Substitutions in an antibody Fv against a DUF2442 domain-containing protein

The target was a DUF2442 domain-containing protein from Methylococcales: MSSSKLGKHISEVEVTGITEYGIWILIRGREYFLSYDKFPWFRGQPSEIVCHVREETPGHLYWPKLDVDSSLEIIEHPERFPLVSA

The starting Fv, numbered sequentially along each chain: VH: EVQLVESGAEVKKPGASVKVSCKASGYDSTYPKLHWVRQAPGQRLEWMGWIKLYNGDTKYSQKFQDRVTITRDTSASTAYMELSSLRSEDTAIYYCARQRRRSMSSRSPGGIHNLEYWGQGTLVTVSS VL: QSALTQPASVSGSPGQSITISCTGTSSDVGGYNYYSWFQQHPGKAPKLMLYDVSNRPSGVSSRFSGSKSGNTASLTISGLQAEDEADYYCSSDAGDNKLVFGGGTKLTVL

The predicted pose of the binder on its target:
């Protein structure tokens, strides 16, 4: 998903791959791998839901059908946001 | 701004059903789960269930699952809670409530507990 | 089944700090940072005071703070004021994408 509405606000984010171990996402020309271990919100989700992402402001992402937001800081530095152990 | 507006108060007889509506407005009003929570006079909050407005998925409390049905009209951004076989102990205020948007910054992948937005409540009185 | 246990009541004097506990009964309740706290004044809808254990929504006083140890979440109110007198409820996930509330705690300010 790239261009959105007429004219002015072009999305800079796209899910480019979904694998058994995580997802690939292109954000502003750079590609990132989001493993399910570090990003469990994506585990077991239908591709249509995972691929439905938008950039609300530069570097700030929202997945409407998961109802969860994220950011480049989280994606680039997940160690700063460690998951709470089960 | 997120707003939840519920239908007006109802008076019902035992054995009847009641259907309460909750219209959601504001940013992304159809994607977060919308919950129904009731409170009888002087009693605790009781969770009844939730619905996703965009696709109709639901989950119900075990206590209410045999008598409650939660539905939606996505085009109107409205949820409905119907409670059947009413008894006097069903006299309560019925709230709709919407979750706060989840964030990966919280690092808690499964939470549905953050009910930030509440309707004004609908009093349902069951009396003979 | 899953439950959240709160004390029925707590009390304190103006200016003091008080703490209200909320204990989950299983790993499905209390095993994650899934706790929220609500304040409810008579005749009003509940107001979210804390979510994800310790986060405050915009407009909630910093006098309200939260913590968690094991399966027990705690709400602490510092500098107690008369308007803090209310019912307080915790909530958490109860597994299987279900929600549960605690039984509520009546806070009296003496």
């Amino acid at each position: 998903m790239s261009s959105s509405k007429l004219g002015k606000h072009i999305s800079e984010v796209e899910v480019t791959g979904i694998t058994e171990y995580g997802i690939w996402i292109l954000i502003r020309g750079r590609e990132y791998f989001l493993s399910y271990d570090k990003f469990p919100w994506f585990r077991g989700q239908p591709s249509e839901i995972v691929c439905h992402v938008r950039e609300e402001t530069p570097g700030h992402l929202y997945w409407p059908k998961l109802d969860v937001d994220s950011s480049l800081e989280i994606i680039e530095h997940p160690e700063r946001f460690p998951l709470v152990s089960a | 701004e997120v707003q939840l507006v519920e239908s007006g108060a109802e008076v019902k007889k035992p054995g009847a059903s009641v259907k309460v509506s909750c219209k959601a407005s504001g940013y992304d009003s159809t994607y977060p789960k919308l919950h129904w929570v009731r409170q009888a006079p002087g009693q605790r909050l009781e969770w009844m269930g939730w619905i996703k407005l965009y696709n109709g998925d639901t989950k119900y409390s075990q206590k209410f699952q045999d008598r409650v049905t939660i539905t939606r009209d996505t085009s109107a951004s409205t949820a409905y809670m119907e409670l059947s076989s009413l008894r006097s102990e069903d006299t309560a205020i019925y709230y709709c409530a919407r979750q706060r948007r989840r964030s990966m910054s919280s690092r808690s992948p499964g939470g549905i507990h953050n009910l930030e937005y509440w309707g004004q409540g609908t009093l349902v009185t069951v009396s003979s | 089944q899953s439950a959240l246990t709160q004390p029925a009541s707590v009390s304190g004097s103006p200016g003091q700090s008080i703490t209200i506990s909320c204990t989950g009964t299983s790993s499905d309740v209390g095993g994650y940072n899934y706790y929220s706290w609500f304040q409810q004044h008579p005749g009003k809808a509940p107001k979210l005071m804390l979510y994800d254990v310790s986060n405050r929504p915009s407009g909630v006083s910093s006098r309200f703070s939260g913590s968690k140890s094991g399966n027990t979440a705690s709400l602490t109110i510092s500098g107690l004021q008369a308007e803090d007198e209310a019912d307080y409820y915790c909530s958490s996930d109860a597994g299987d994408n279900k929600l549960v509330f605690g039984g509520g705690t009546k806070l009296t300010v003496l």

All structures, and all verdicts on whether binding rose, fell or held steady, were computed rather than measured.

Round 1. Heavy p.Arg102Gln/p.Ser105Ala with light p.Asn33Arg was predicted to leave binding about the same, so the starting design remained the parent. In CDR-H3, heavy Gln102 kept the backbone hydrogen bonds to target Asp67 and Asp69 but lost arginine's bond to the backbone of target Leu66. Heavy Ala105 lay against target Phe81, as serine had. Light Arg33, in CDR-L1, only grazed target Ala86, while heavy Pro109 lost contact with target Pro40.

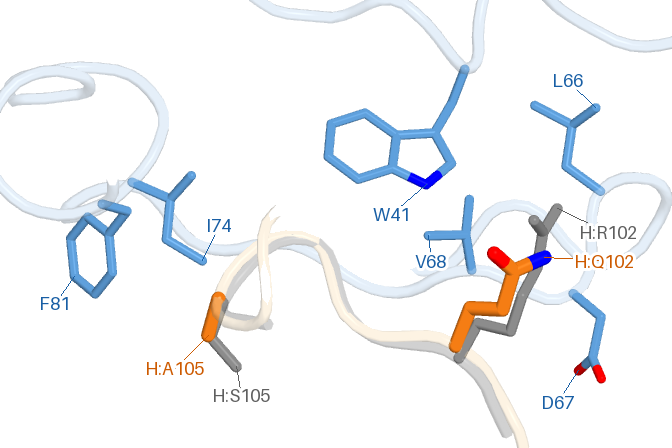
Heavy p.Arg102Gln/p.Ser105Ala, with old side chains in gray, new ones in orange, and target residues including Leu66, Asp67 and Phe81 in blue. These views use one predicted model apiece and draw its polar contacts as dashes; a bond that most other predictions lack is treated as absent in the text.

Round 2. In CDR-H1, heavy p.Asp28Met/p.Pro32Gly was expected to preserve affinity and was not carried forward. Heavy Met28 gave up aspartate's salt bridge to target Arg54 and packing on Tyr62, but also removed a negative charge near target Glu56. Heavy Gly32 loosened the contact with target Asp67, which gained a salt bridge from heavy Arg98. Heavy Arg107 traded target Phe81 and Pro82 for Val84. These gains and losses may have cancelled.

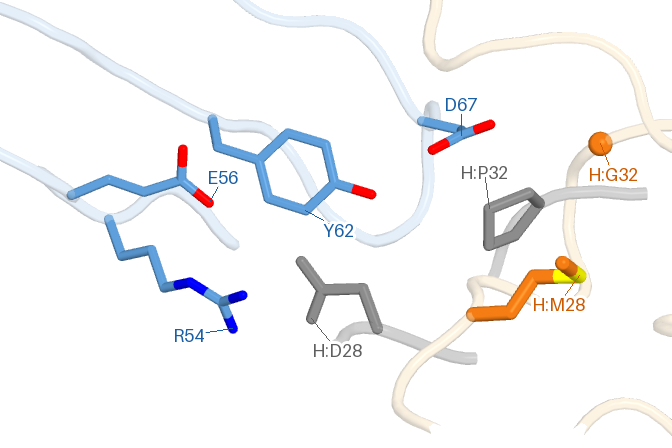
Heavy p.Asp28Met/p.Pro32Gly beside target Arg54, Glu56, Tyr62 and Asp67.

Round 3. Heavy p.Tyr54Phe/p.Ser103Gln was predicted to impair binding severely. In the parent, which was retained, heavy Tyr54 of CDR-H2 rested on target Lys65, and heavy Ser103 hydrogen-bonded to target Asp69. The variant could not be placed reliably, so the effects of the missing tyrosine hydroxyl and the longer glutamine remained unresolved.

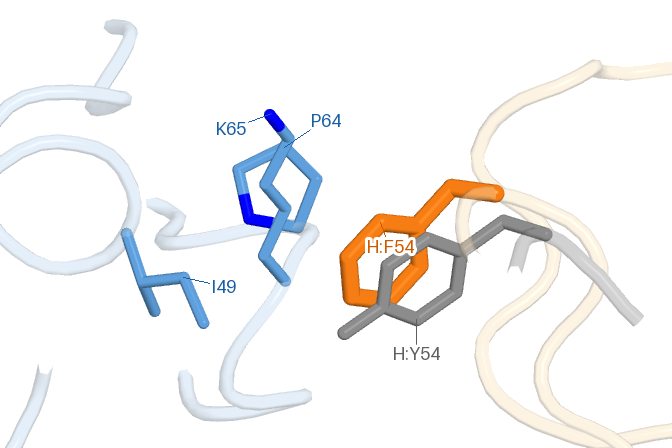
Heavy p.Tyr54Phe with target Ile49, Pro64 and Lys65.

Round 4. Combining heavy p.Tyr27Phe/p.Arg107Asn with light p.Gly31Met was expected to reduce affinity greatly, and the parent stayed. Heavy Tyr27 had hydrogen-bonded to target Arg54 and Glu56, while heavy Arg107 had reached the backbones of target Lys38 and Phe81. Light Gly31 had no stable contact. Removing a hydroxyl and shortening the arginine could have broken those bonds, but no dependable complex emerged to confirm it.

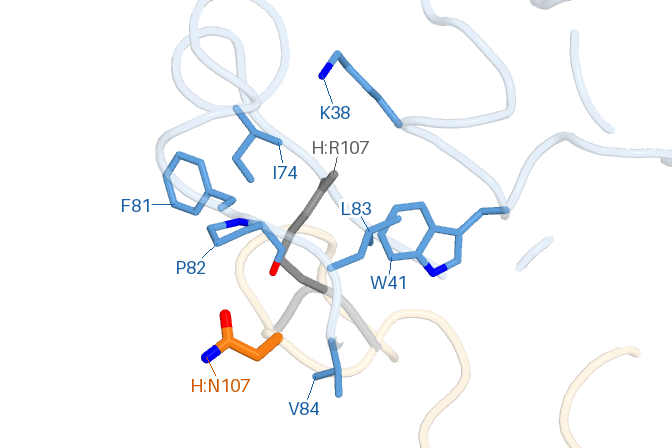
Heavy p.Arg107Asn near target Lys38, Trp41, Phe81 and Leu83.

Round 5. With heavy p.Tyr54Ile/p.Ser105Met/p.Ser108Arg, predicted binding was strongly impaired, and the set was dropped. The original residues had met target Lys65, Phe81 and, faintly, Trp41, respectively. Long side chains replacing small serines might have crowded CDR-H3, though the variant's placement was too uncertain to tell.

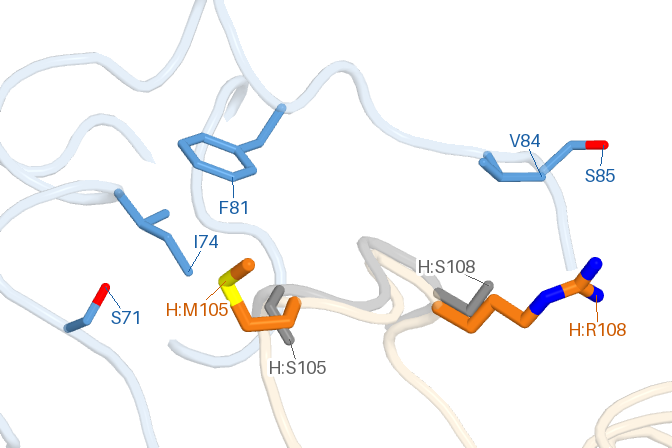
Heavy p.Ser105Met/p.Ser108Arg with target Ser71, Ile74, Phe81, Val84 and Ser85.

Round 6. Heavy p.Pro32Arg/p.Met104Leu plus light p.Tyr32Asp was expected to reduce affinity sharply and was discarded. Heavy Met104 had nestled among target Phe39, Trp41, Phe42, Trp63, Val68, Ser70 and Ile74. Branched leucine may fit this largely hydrophobic pocket less well than flexible methionine. However, the packing of heavy Pro32 on target Asp67 and light Tyr32 on target Ala86 was also at stake, and no trustworthy structure resulted.

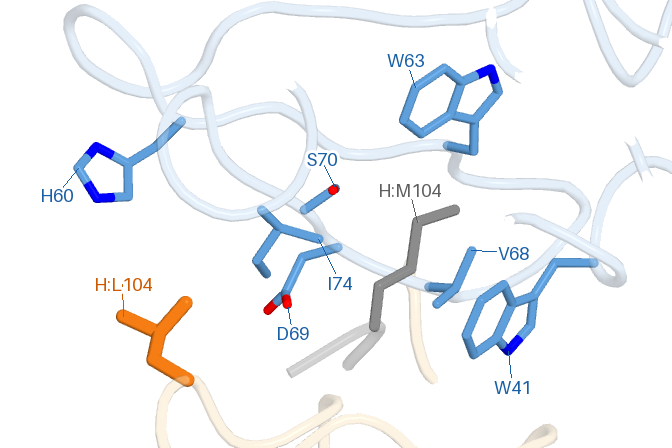
Heavy p.Met104Leu, overlaid on the parent's pose, among target Trp41, Trp63, Val68 and Ile74.

Round 7. Heavy p.Ser105Ala/p.Asn114Gly with light p.Asn33Arg was predicted to improve binding greatly and became the parent. Heavy Ala105 kept the contact with target Phe81, a ring suited to a nonpolar neighbour. Light Arg33 packed against target Ala86, whereas asparagine had made no lasting contact. Heavy position 114 had no steady partner on the target before or after. Since the other two substitutions also appeared in the neutral round 1, glycine may have helped CDR-H3 settle, but it was never tested alone, and the contacts hardly explained so large a gain.

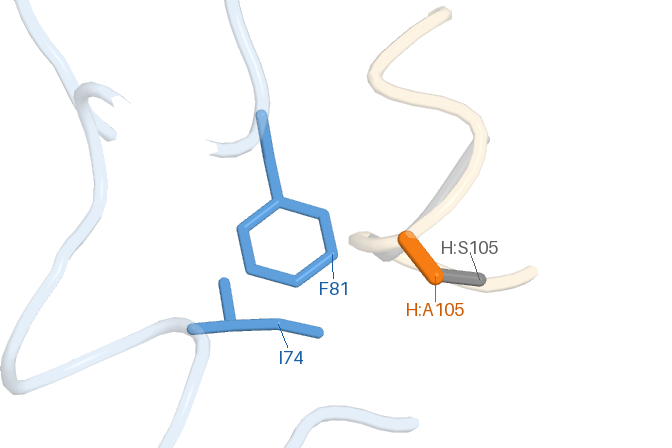
Heavy p.Ser105Ala beside target Ile74 and Phe81.

Round 8. Heavy p.Pro32Gly/p.Arg102Gln was expected to enhance affinity, and both substitutions were carried forward. Heavy Gln102 exchanged arginine's side-chain bonds to the backbone of target Leu66 and Asp67 for a hydrogen bond and packing with target Trp41, keeping its own backbone pairing. Heavy Gly32 merely brushed target Asp67, where proline had packed. The Trp41 contact, absent in round 1, may have contributed. Each substitution had earlier belonged to a neutral combination, suggesting that context mattered.

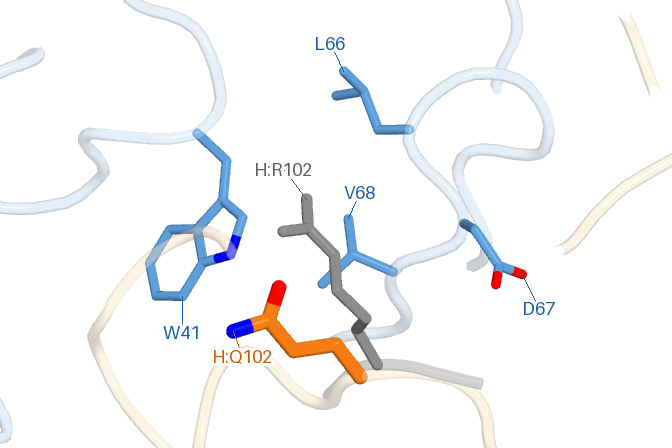
Heavy p.Arg102Gln with target Trp41, Leu66, Asp67 and Val68.

Round 9. For heavy p.Arg101Asn/p.Ala105Tyr, a large reduction in affinity was expected, leaving the parent unchanged. Heavy Asn101 reached target Asp67 and Asp69 but forfeited arginine's salt bridge to Glu56 and packing on Tyr62. Heavy Tyr105 added contacts with target Ser71 and Ile74, yet heavy Met104 lost target Trp63 and Ile74, and heavy Gln102 stopped packing on target Trp41. The new contacts apparently could not repay a lost charge pair and a less well filled pocket.

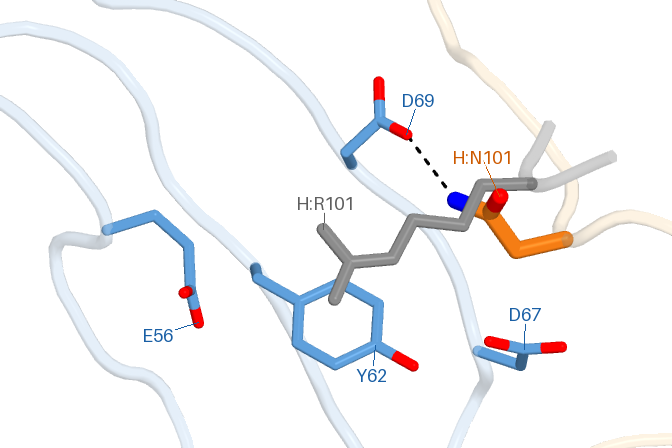
Heavy p.Arg101Asn near target Glu56, Tyr62, Asp67 and Asp69.

Round 10. Heavy p.Arg107Gly/p.Ser108Ile was predicted to improve binding and gave the next parent. Heavy Gly107 surrendered arginine's hydrogen bond to target Lys38 and its packing on Trp41, Phe81 and Leu83. Heavy Ile108 took over target Leu83, whereas serine had only skimmed the surface. Heavy Ala105 also gained target Ile74, and light Arg33 gained target Ser85. A flexible glycine plausibly let the neighbouring isoleucine make a good hydrophobic match.

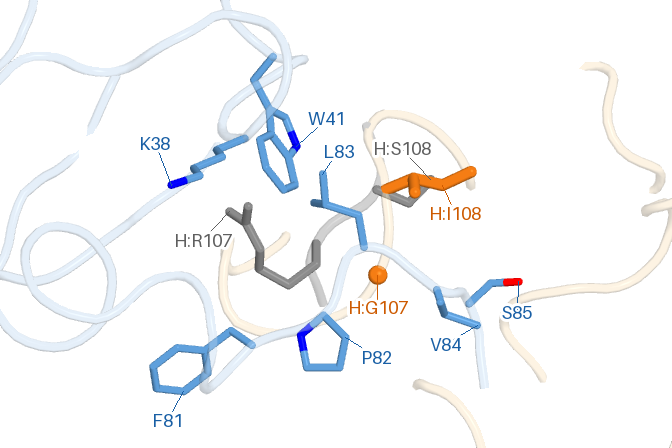
Heavy p.Arg107Gly/p.Ser108Ile with target Lys38, Trp41 and Phe81 through Ser85.

Round 11. Heavy p.Ala105Val/p.Pro109Tyr was expected to reduce affinity and was not kept. The larger residues retained their predecessors' partners: target Ile74 and Phe81 for heavy Val105, and target Pro40 and Trp41 for heavy Tyr109. Heavy Gly107 gained a backbone bond to target Val84, but heavy Gln102, heavy Ile108 and light Arg33 lost their packing on target Trp41, Leu83 and Ser85, respectively. Added bulk or the loss of proline's rigidity may have shifted the loop.

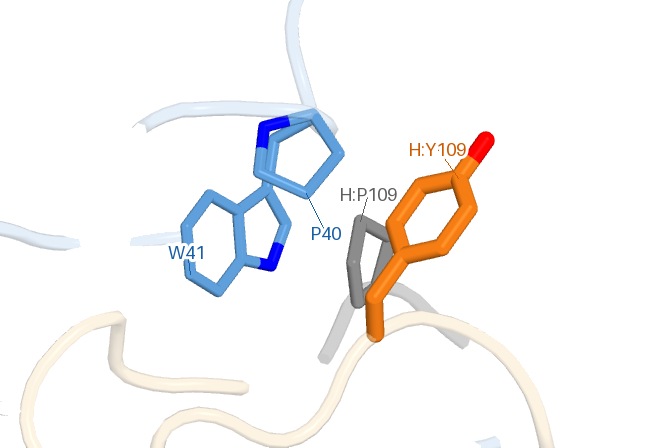
Heavy p.Pro109Tyr beside target Pro40 and Trp41.

Round 12. The pair heavy p.Tyr31Leu/p.Ile108Thr was predicted to impair binding, so the parent stood. Heavy Tyr31 had spanned target His52, Pro64 and Lys65, whereas leucine met Tyr62 and Pro64. Heavy Thr108 still touched target Leu83, but light Arg33 lost target Ser85. Losing the broad ring, or offering the target's leucine a more polar partner, could account for the decline.

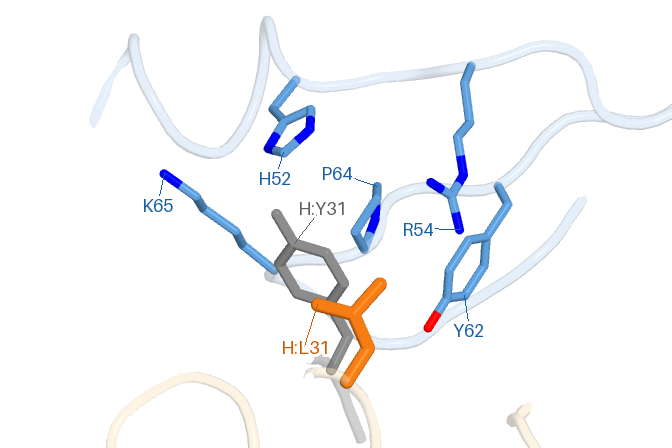
Heavy p.Tyr31Leu with target His52, Tyr62, Pro64 and Lys65.

Round 13. With heavy p.Tyr31Phe/p.Gly107Tyr, expected affinity was reduced, and neither substitution was adopted. Heavy Phe31 preserved tyrosine's packing. Heavy Tyr107 lay along target Phe81 through Val84, a loop that glycine had scarcely touched, but heavy Ile108 lost target Leu83 and light Arg33 lost target Ser85. The added ring may have displaced more useful contacts, although a cost from the hydroxyl missing at heavy position 31 could not be excluded.

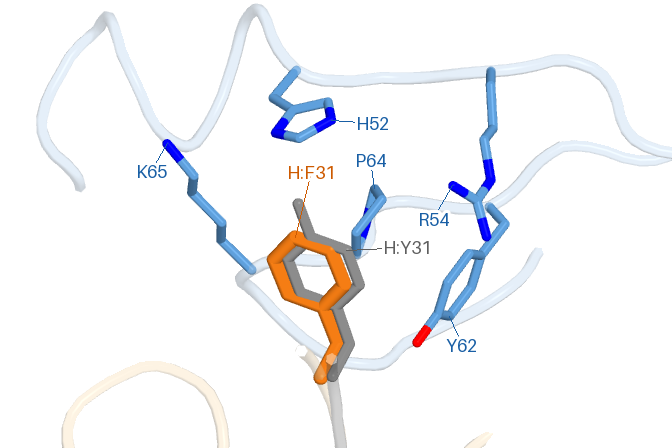
Heavy p.Tyr31Phe near target His52, Pro64 and Lys65.

Round 14. Heavy p.Lys33Pro/p.Tyr54Arg/p.Ser103Asn was predicted to impair binding greatly and was set aside. Heavy Pro33 lost lysine's faint contact with target Asp67. Heavy Arg54 only grazed target Lys65, where tyrosine had packed, perhaps because like charges repel. Heavy Asn103 packed on target Asp69, which serine barely reached in this parent, while heavy Tyr31 lost target His52. Proline may also have distorted CDR-H1.

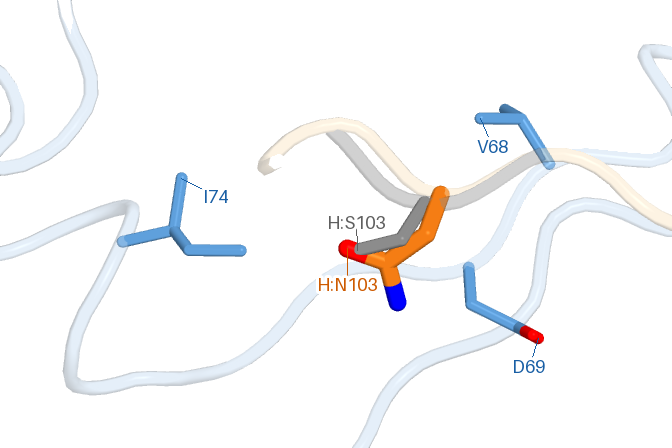
Heavy p.Ser103Asn with target Val68, Asp69 and Ile74.

Round 15. Heavy p.Arg101Trp/p.Ser103Gly was expected to reduce affinity steeply, and the parent was kept. The Fv adopted a different pose, with heavy Trp101 on target Val84 instead of Glu56 and Tyr62, and heavy Gly103 just reaching target Phe81. As in round 9, removing the arginine's salt bridge may have cost an anchor.

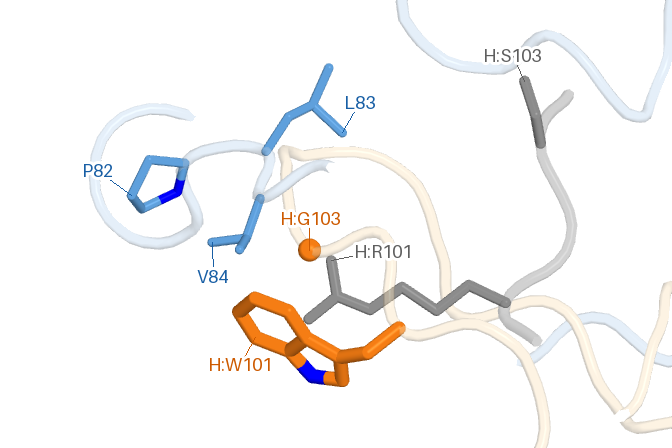
Heavy p.Arg101Trp/p.Ser103Gly near target Pro82, Leu83 and Val84, with the parent overlaid on the new pose.

Round 16. Heavy p.Gly107Val together with light p.Tyr34Asp was predicted to impair binding and was not retained. Heavy Val107 brushed only target Pro82, and light Asp34 lost tyrosine's slight contact with target Ser85. Heavy Ala105 and Ile108 also came away from target Ile74 and Leu83. This echoed round 13, suggesting that a side chain at heavy position 107 disturbed its neighbours' packing.

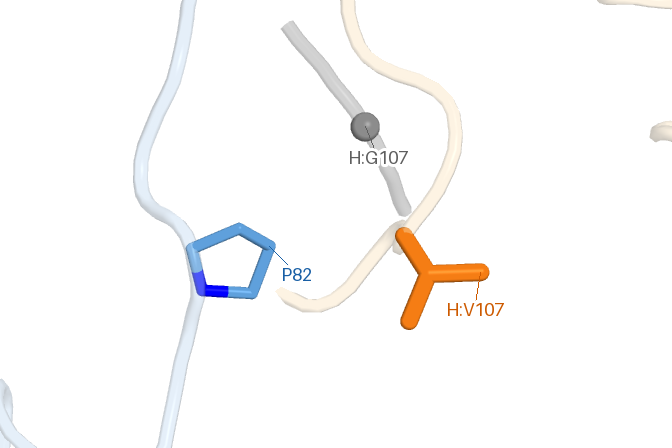
Heavy p.Gly107Val beside target Pro82, with the parent overlaid on the new pose.

Round 17. For heavy p.Arg101Gly/p.Ser103Ala/p.Ala105Asp, binding was predicted to be severely impaired, and the parent remained. No credible binding geometry was found. Glycine could not replace arginine's salt bridge to target Glu56, and aspartate would bring a charge to hydrophobic target Ile74 and Phe81. Either seemed a likelier cause than replacing heavy Ser103, whose contacts had been marginal.

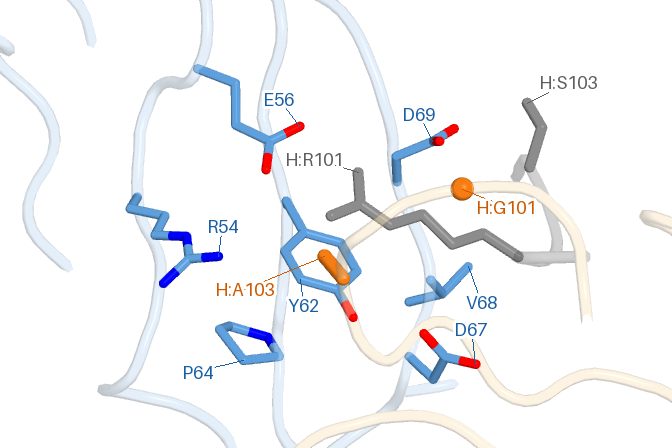
Heavy p.Arg101Gly/p.Ser103Ala, overlaid on the parent's pose, with target Arg54, Glu56, Tyr62 and Asp69.

The best design came from round 10 and was predicted to bind far better than the starting Fv. It carried heavy p.Pro32Gly/p.Arg102Gln/p.Ser105Ala/p.Arg107Gly/p.Ser108Ile/p.Asn114Gly and light p.Asn33Arg.

Its sequence: VH: EVQLVESGAEVKKPGASVKVSCKASGYDSTYGKLHWVRQAPGQRLEWMGWIKLYNGDTKYSQKFQDRVTITRDTSASTAYMELSSLRSEDTAIYYCARQRRQSMASGIPGGIHGLEYWGQGTLVTVSS VL: QSALTQPASVSGSPGQSITISCTGTSSDVGGYRYYSWFQQHPGKAPKLMLYDVSNRPSGVSSRFSGSKSGNTASLTISGLQAEDEADYYCSSDAGDNKLVFGGGTKLTVL

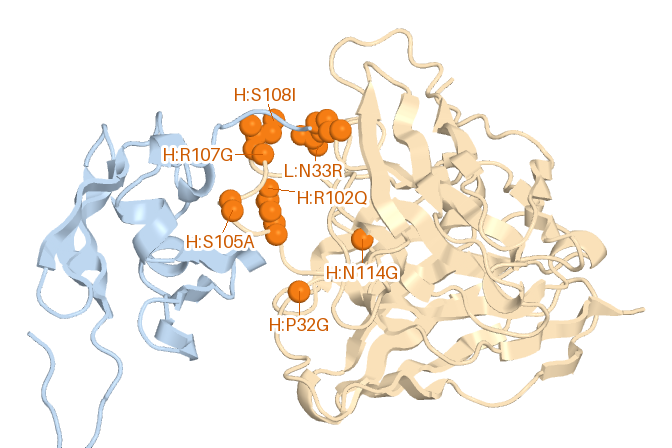
The whole final complex, with the target pale blue, the binder pale orange and side chains that differ from the start as orange spheres.

Against this target, the predictions favor an interface centred on CDR-H3, although substitutions always came in groups and individual preferences remain inferences. Heavy Met104 supplies a flexible hydrophobic side chain to the target's aromatic pocket, and the loop's backbone pairs with target Asp69. Heavy Arg101 offers a positive charge to target Glu56, and heavy Gln102 a neutral amide to target Trp41. Further along, the favored heavy-chain pattern is a small nonpolar residue at 105 against target Ile74 and Phe81, glycine at 107, an aliphatic residue at 108 against target Leu83, and proline at 109 against target Pro40 and Trp41. Heavy Gly114 may help indirectly.

Around this core, the predictions favor tyrosines at heavy positions 31 and 54 by the target's Pro64–Lys65 loop, and light Arg33 by the target's C-terminal end. The salt bridge from heavy Asp28 to target Arg54 appeared more negotiable. They disfavor removing heavy Arg101, loosening heavy Met104, adding bulk or charge at heavy position 105, and filling heavy position 107 at the expense of Ile108.